Client: The target is the flagellar protein FliL from an unclassified Oleiphilus: MKFALAFILSMFVTSWAVAEDGETPSKRSIYHNISPAFVSNFGLSEKKLSYVKAEVSLKVENEELLEKVKQNEALVRHQIVMLLSAQTKEQMSAPAAQETIRVAALSRVKEALAEEIGKTGVEDLLFTSFVVQI

The starting minibinder is: SPTIEYSREYYYQNLDILEMAIEQVEKIENDPNSSKEEIERAKRVLKRVGKGVIKALKIYIYVLTYDD

In silico complex, binder last:
Amino acid sequence: MKFALAFILSMFVTSWAVAEDGETPSKRSIYHNISPAFVSNFGLSEKKLSYVKAEVSLKVENEELLEKVKQNEALVRHQIVMLLSAQTKEQMSAPAAQETIRVAALSRVKEALAEEIGKTGVEDLLFTSFVVQI
Amino acid sequence: SPTIEYSREYYYQNLDILEMAIEQVEKIENDPNSSKEEIERAKRVLKRVGKGVIKALKIYIYVLTYDD
């Protein structure tokens, strides 16, 4: 009994010291909100244009890559705003429209960043608000 | 008209994106440490964004011409 208790306490102290020395660098993804919100017309072949207003957050791999994304905000915003403007009323009316557009926006942003700066850095794109007026 | 207001806002957003792209080109060109490749990339982005502004302007003009 005494040896088992002393052994357990020794393991706790050792584990606690190891945990306290747990200085392994931890890369944590960062959510970056892109402001201001995106406003775009769509349905360009129609006499009365529709509009969309979207709020976007990017999930970025780390702070270094976030700075590169911020340095290229014009490219990122351009991809998103052009994608939104290219939608038809039928596409925006589809039941899965928001998810379909989200996946496409993520793909376009990743491809544009890879093409222009050699890195994507963006893990995910989220619509934190998505309002459509047809 | 709400359509005119949204078309104007869309056009102004593209102008703001263009301003960001111009500022980035100026920053990169004035930095003595910038490589030729960095300058060319910034200019390619500026060109792409400029095409977006033209598209947004055409939409705005269309709406102003034909919207009640």

Consultant: Every structure and binding outcome here is computed; none is measured.

Client: The first trial changes binder tyrosine 66, which has no steady target contact, to glutamine. Does predicted binding improve?

Consultant: No, it is on a par, so tyrosine stays. Glutamine finds no lasting partner either.

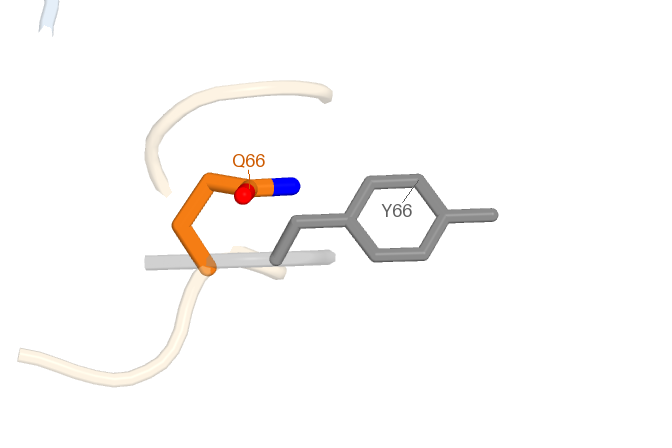
Tyrosine 66 to glutamine, old side chain gray and new orange, with no target residue (blue in other close-ups) near enough to draw. Dashes in these pictures mark polar contacts in a single prediction; only those that persist from model to model count as bonds in the text.

Client: Binder Val49, on helix 2, rests against target His78. With valine 49 to phenylalanine, does binding go down?

Consultant: Yes, predicted binding falls sharply, and the binder has no reliable placement. The ring probably needs more room than this spot offers.

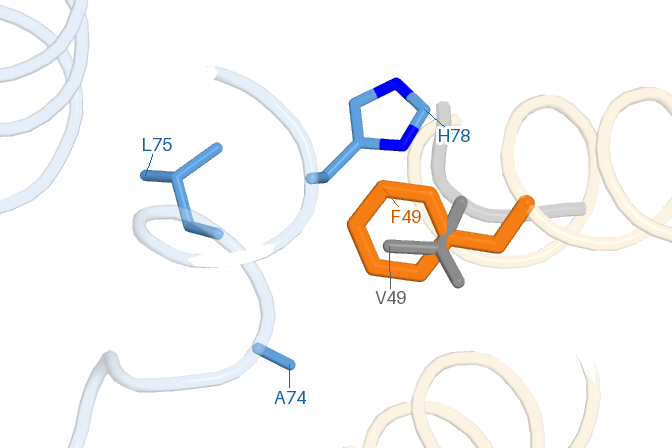
Valine 49 to phenylalanine, with target Ala74, Leu75 and His78.

Client: Binder Gly52 grazes target His78 and Met82. Does glycine 52 to asparagine make a stronger partner?

Consultant: No, a far weaker one is predicted, with no convincing docking. Helix 2 may lie too close to the target here to fit that side chain.

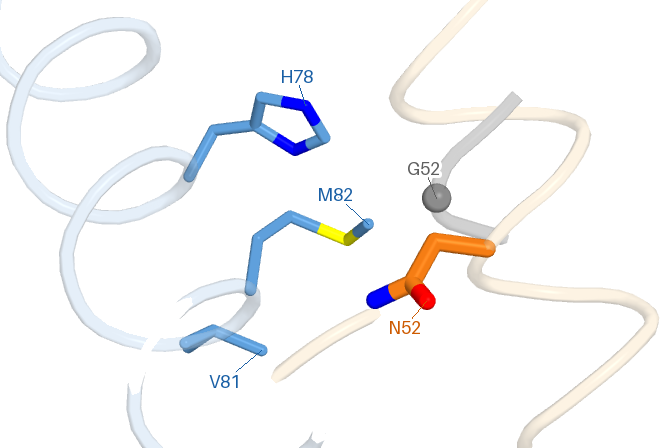
Glycine 52 to asparagine, with target His78, Val81 and Met82.

Client: On helix 1, binder Tyr6 packs against and hydrogen-bonds to target Tyr51. Does tyrosine 6 to leucine weaken or strengthen the association?

Consultant: It weakens the modelled association. Leucine still touches Tyr51, but that hydrogen bond disappears, as do those from binder Ser7 to target Asn41 and binder Tyr10 to target Ser85. The helix may sit differently.

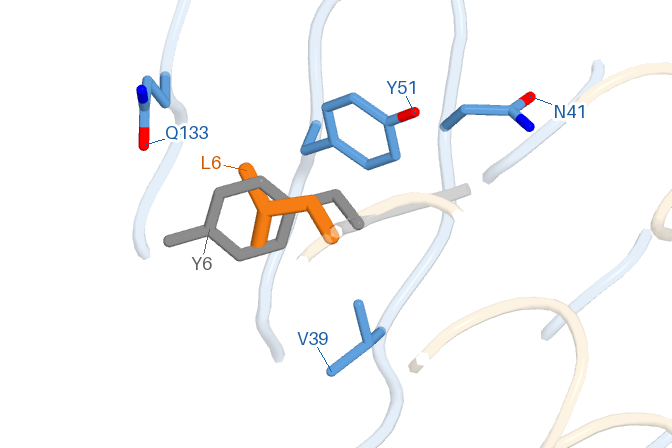
Tyrosine 6 to leucine, with target Val39, Asn41 and Tyr51.

Client: Binder Arg44 forms a salt bridge with target Glu116. Is arginine 44 to methionine predicted to strengthen or weaken binding?

Consultant: To weaken it. The binder's position becomes uncertain, plausibly because neutral methionine cannot replace the charge pairing.

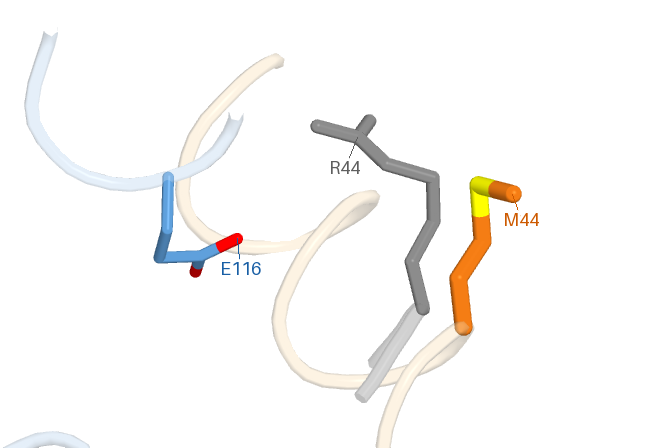
Arginine 44 to methionine, with target Glu116.

Client: Binder Asn14 lightly brushes target Val81 and Met82. Which way does affinity move with asparagine 14 to glutamine?

Consultant: Downward, in the prediction, and no dependable complex emerges. Such faint contacts do not explain the loss, though the longer side chain may fit poorly.

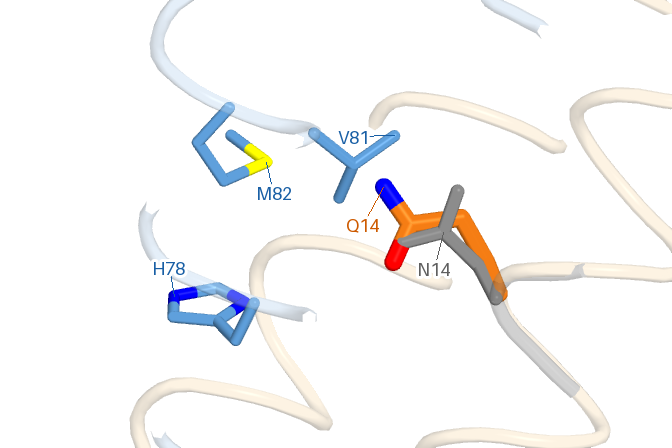
Asparagine 14 to glutamine, with target His78, Val81 and Met82.

Client: Binder Tyr10 lies against target Ser40, Val81 and Ser85, hydrogen-bonding to the last. Does tyrosine 10 to arginine improve on the parent sequence?

Consultant: No, predicted binding declines, and the docking is unclear. A flexible, charged chain probably substitutes poorly for a ring on this partly nonpolar patch.

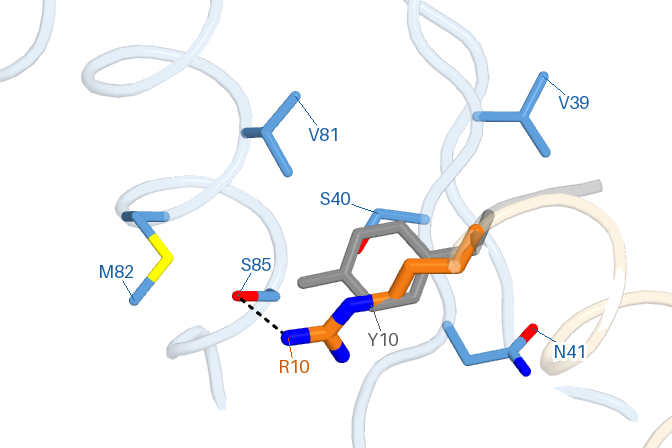
Tyrosine 10 to arginine, with target Ser40, Val81 and Ser85.

Client: Binder Val45 touches target Leu75. After valine 45 to phenylalanine, does binding drop?

Consultant: No, predicted binding rises, and this becomes the parent sequence. The ring reaches target Ala74 and His78 as well as Leu75, apparently covering surface that valine leaves open. Elsewhere, binder Arg41 trades a hydrogen bond to target Glu116's backbone for a salt bridge, and binder Tyr6 loses its hydrogen bond to target Tyr51.

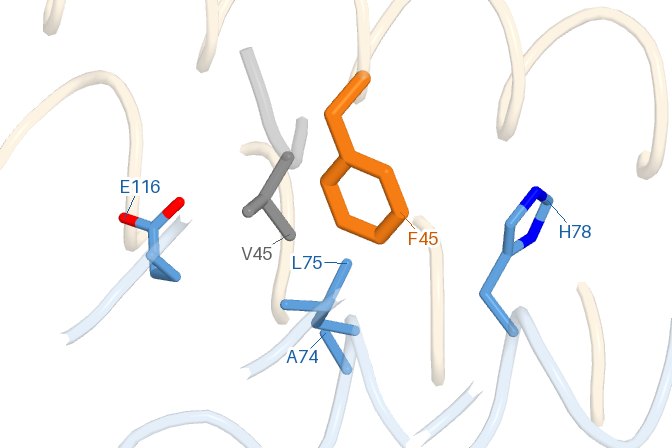
Valine 45 to phenylalanine, with target Ala74, Leu75 and His78.

Client: Binder Val63 now only skims target Leu49. Does valine 63 to lysine give the target a stronger partner?

Consultant: No, a weaker one is expected. Lysine does pack against Leu49, while binder Tyr10 loses contact with target Val39. The contacts offer no clear cause.

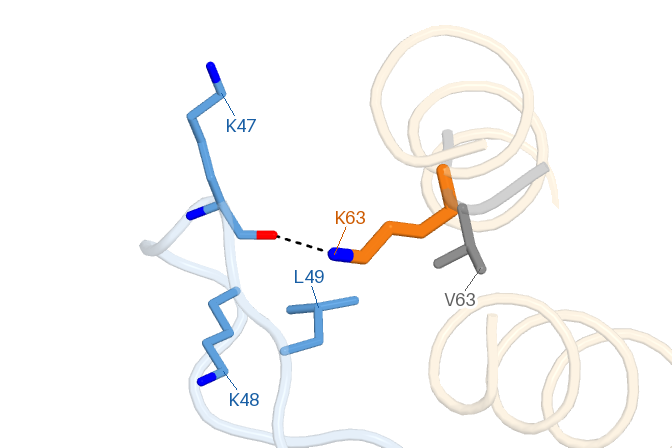
Valine 63 to lysine, with target Lys47, Lys48 and Leu49.

Client: Binder Gln24, on helix 1, just reaches target Asn72. Does glutamine 24 to arginine weaken or strengthen the association?

Consultant: It strengthens the computed association and joins the parent sequence. Arginine forms a salt bridge with target Glu116, so its length and positive charge likely suit this acidic spot.

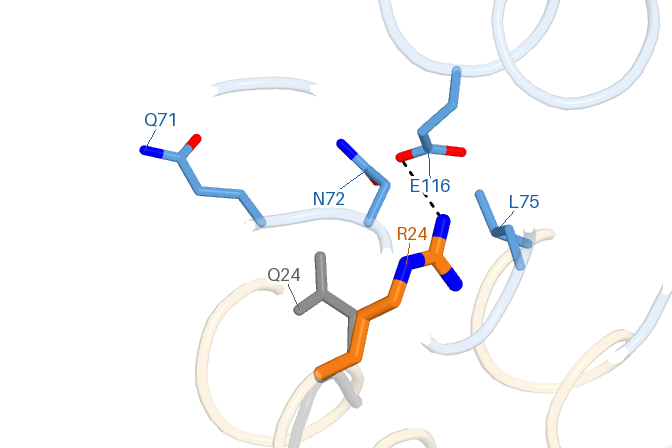
Glutamine 24 to arginine, with target Asn72, Leu75 and Glu116.

Client: Binder Tyr10 still contacts target Ser40, Val81 and Ser85. Is tyrosine 10 to phenylalanine predicted to strengthen or weaken binding?

Consultant: To strengthen it, so the mutation is kept. The ring gives up its hydrogen bond but retains its packing and adds target Val39 and Met82, while binder Lys55 now hydrogen-bonds to Ser85. Without the hydroxyl, the ring may settle better among nonpolar neighbours.

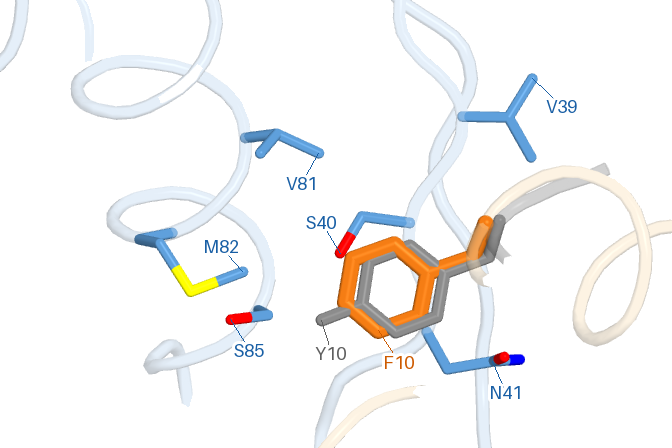
Tyrosine 10 to phenylalanine, with target Val39, Val81, Met82 and Ser85.

Client: Binder Arg41 leans on target Glu115 and pairs with Glu116's charge. Where does affinity go with arginine 41 to histidine?

Consultant: Predicted affinity goes down. Histidine keeps both neighbours, but the salt bridge becomes a hydrogen bond. Being mostly neutral, it probably attracts these glutamates less.

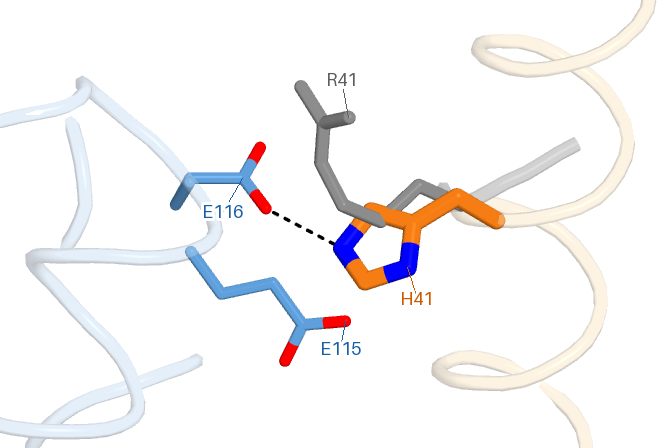
Arginine 41 to histidine, with target Glu115 and Glu116.

Client: Binder Tyr6 now sits against target Val39, Tyr51 and Lys53. Does tyrosine 6 to isoleucine improve on the parent sequence?

Consultant: Yes, predicted binding improves, and isoleucine is carried forward. It touches Val39 and Tyr51 but not Lys53, so added contact is not the reason. Its branching near the backbone may fit better than tyrosine or leucine, although the leucine trial has a different parent sequence.

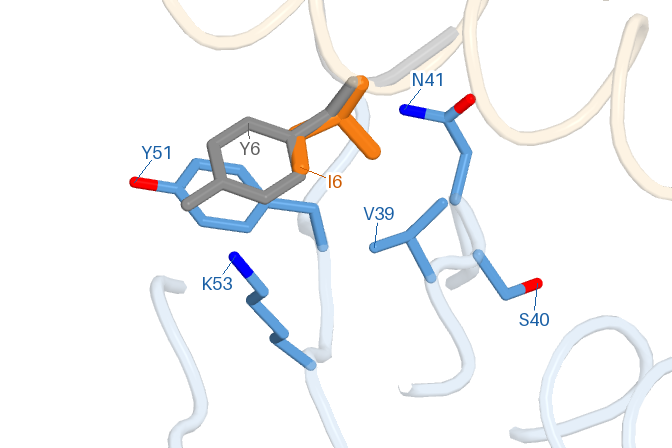
Tyrosine 6 to isoleucine, with target Val39, Tyr51 and Lys53.

Client: At that same contact with target Val39 and Tyr51, does isoleucine 6 to phenylalanine lower binding?

Consultant: Yes, modelled binding goes down. Phenylalanine meets the same residues, suggesting that shape matters here beyond simply being hydrophobic.

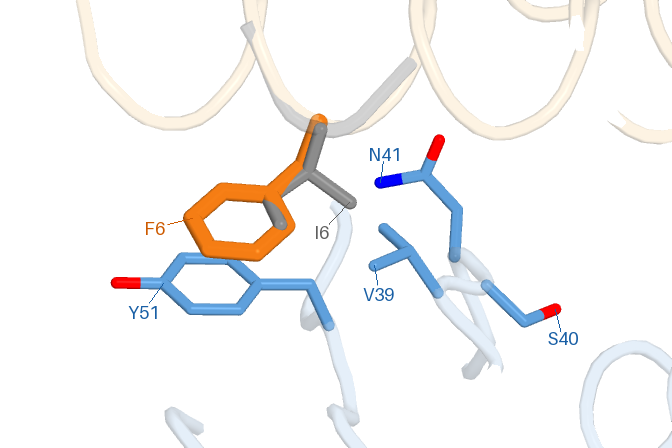
Isoleucine 6 to phenylalanine, with target Val39 and Tyr51.

Client: Binder Val63 still has only glancing contact with target Leu49. Does valine 63 to tyrosine make a stronger partner?

Consultant: No, a weaker one is predicted. Tyrosine packs against Leu49 and hydrogen-bonds to its backbone, which leaves the loss unexplained. As with lysine, more contact with this loop brings no benefit.

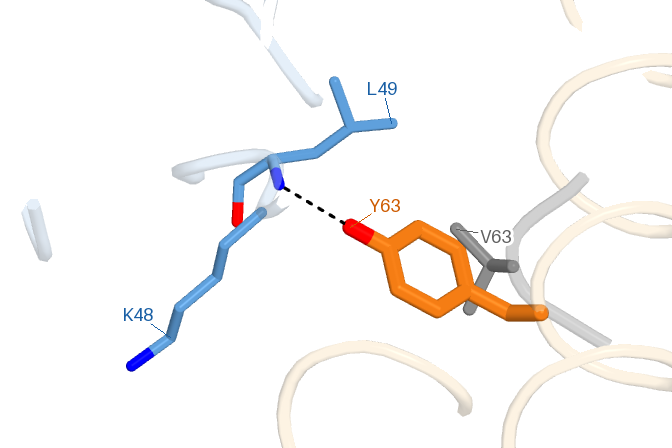
Valine 63 to tyrosine, with target Lys48 and Leu49.

Client: Binder Ile59 rests on target Asn41 and Leu44. Does isoleucine 59 to alanine weaken or strengthen the association?

Consultant: Neither; predicted binding is about the same, and isoleucine stays. Alanine keeps Asn41 and loses Leu44. That contact may matter little, or new hydrogen bonds from binder Ser7 to target Asn41 and binder Gln13 to target Arg77 may compensate.

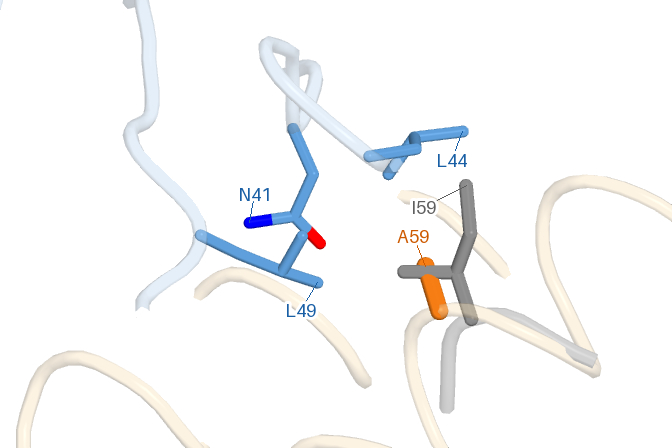
Isoleucine 59 to alanine, with target Asn41, Leu44 and Leu49.

Client: Binder Phe45 covers target Ala74, Leu75 and His78. Is phenylalanine 45 to glutamate predicted to strengthen or weaken binding?

Consultant: To weaken it greatly. Glutamate touches Leu75 and hydrogen-bonds to its backbone, but loses Ala74 and His78. It likely suffers both from reduced packing and from placing a negative charge on a largely nonpolar patch.

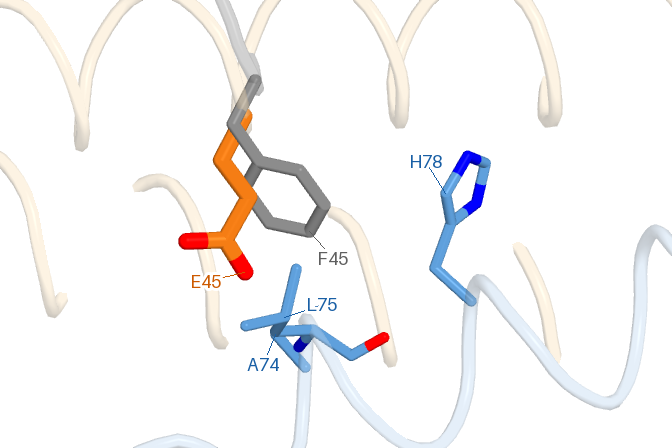
Phenylalanine 45 to glutamate, with target Ala74, Leu75 and His78.

Client: Which design is best overall?

Consultant: The one combining tyrosine 6 to isoleucine, tyrosine 10 to phenylalanine, glutamine 24 to arginine and valine 45 to phenylalanine. It has a confidently modelled interface and is predicted to bind far better than the start: SPTIEISREFYYQNLDILEMAIERVEKIENDPNSSKEEIERAKRFLKRVGKGVIKALKIYIYVLTYDD

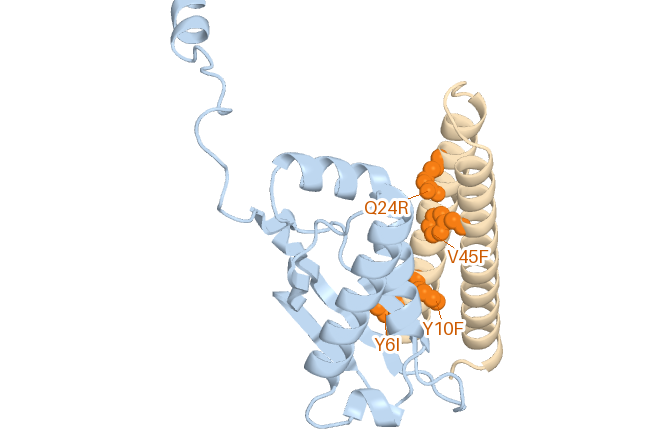
The whole final complex, target pale blue and binder pale orange, with side chains that differ from the start as orange spheres.

Client: What does this target want from a binder?

Consultant: The predictions favor fitted hydrophobic side chains: binder Ile6 against target Val39 and Tyr51, binder Phe10 between the target's Val39 strand and Val81 helix, and binder Phe45 over target Ala74, Leu75 and His78. They also favor arginines at binder positions 24, 41 and 44, near target Glu116. Binder Gln13 hydrogen-bonds to the target backbone, and binder Ile17 and Met20 pack around target Ala74, though no trial varies these.

They disfavor charge at binder positions 10 and 45, aromatic rings at 6, and the larger replacements tried at 14, 49, 52 and 63, especially at Val49 and Gly52, where small residues appear to let helix 2 lie close to the target.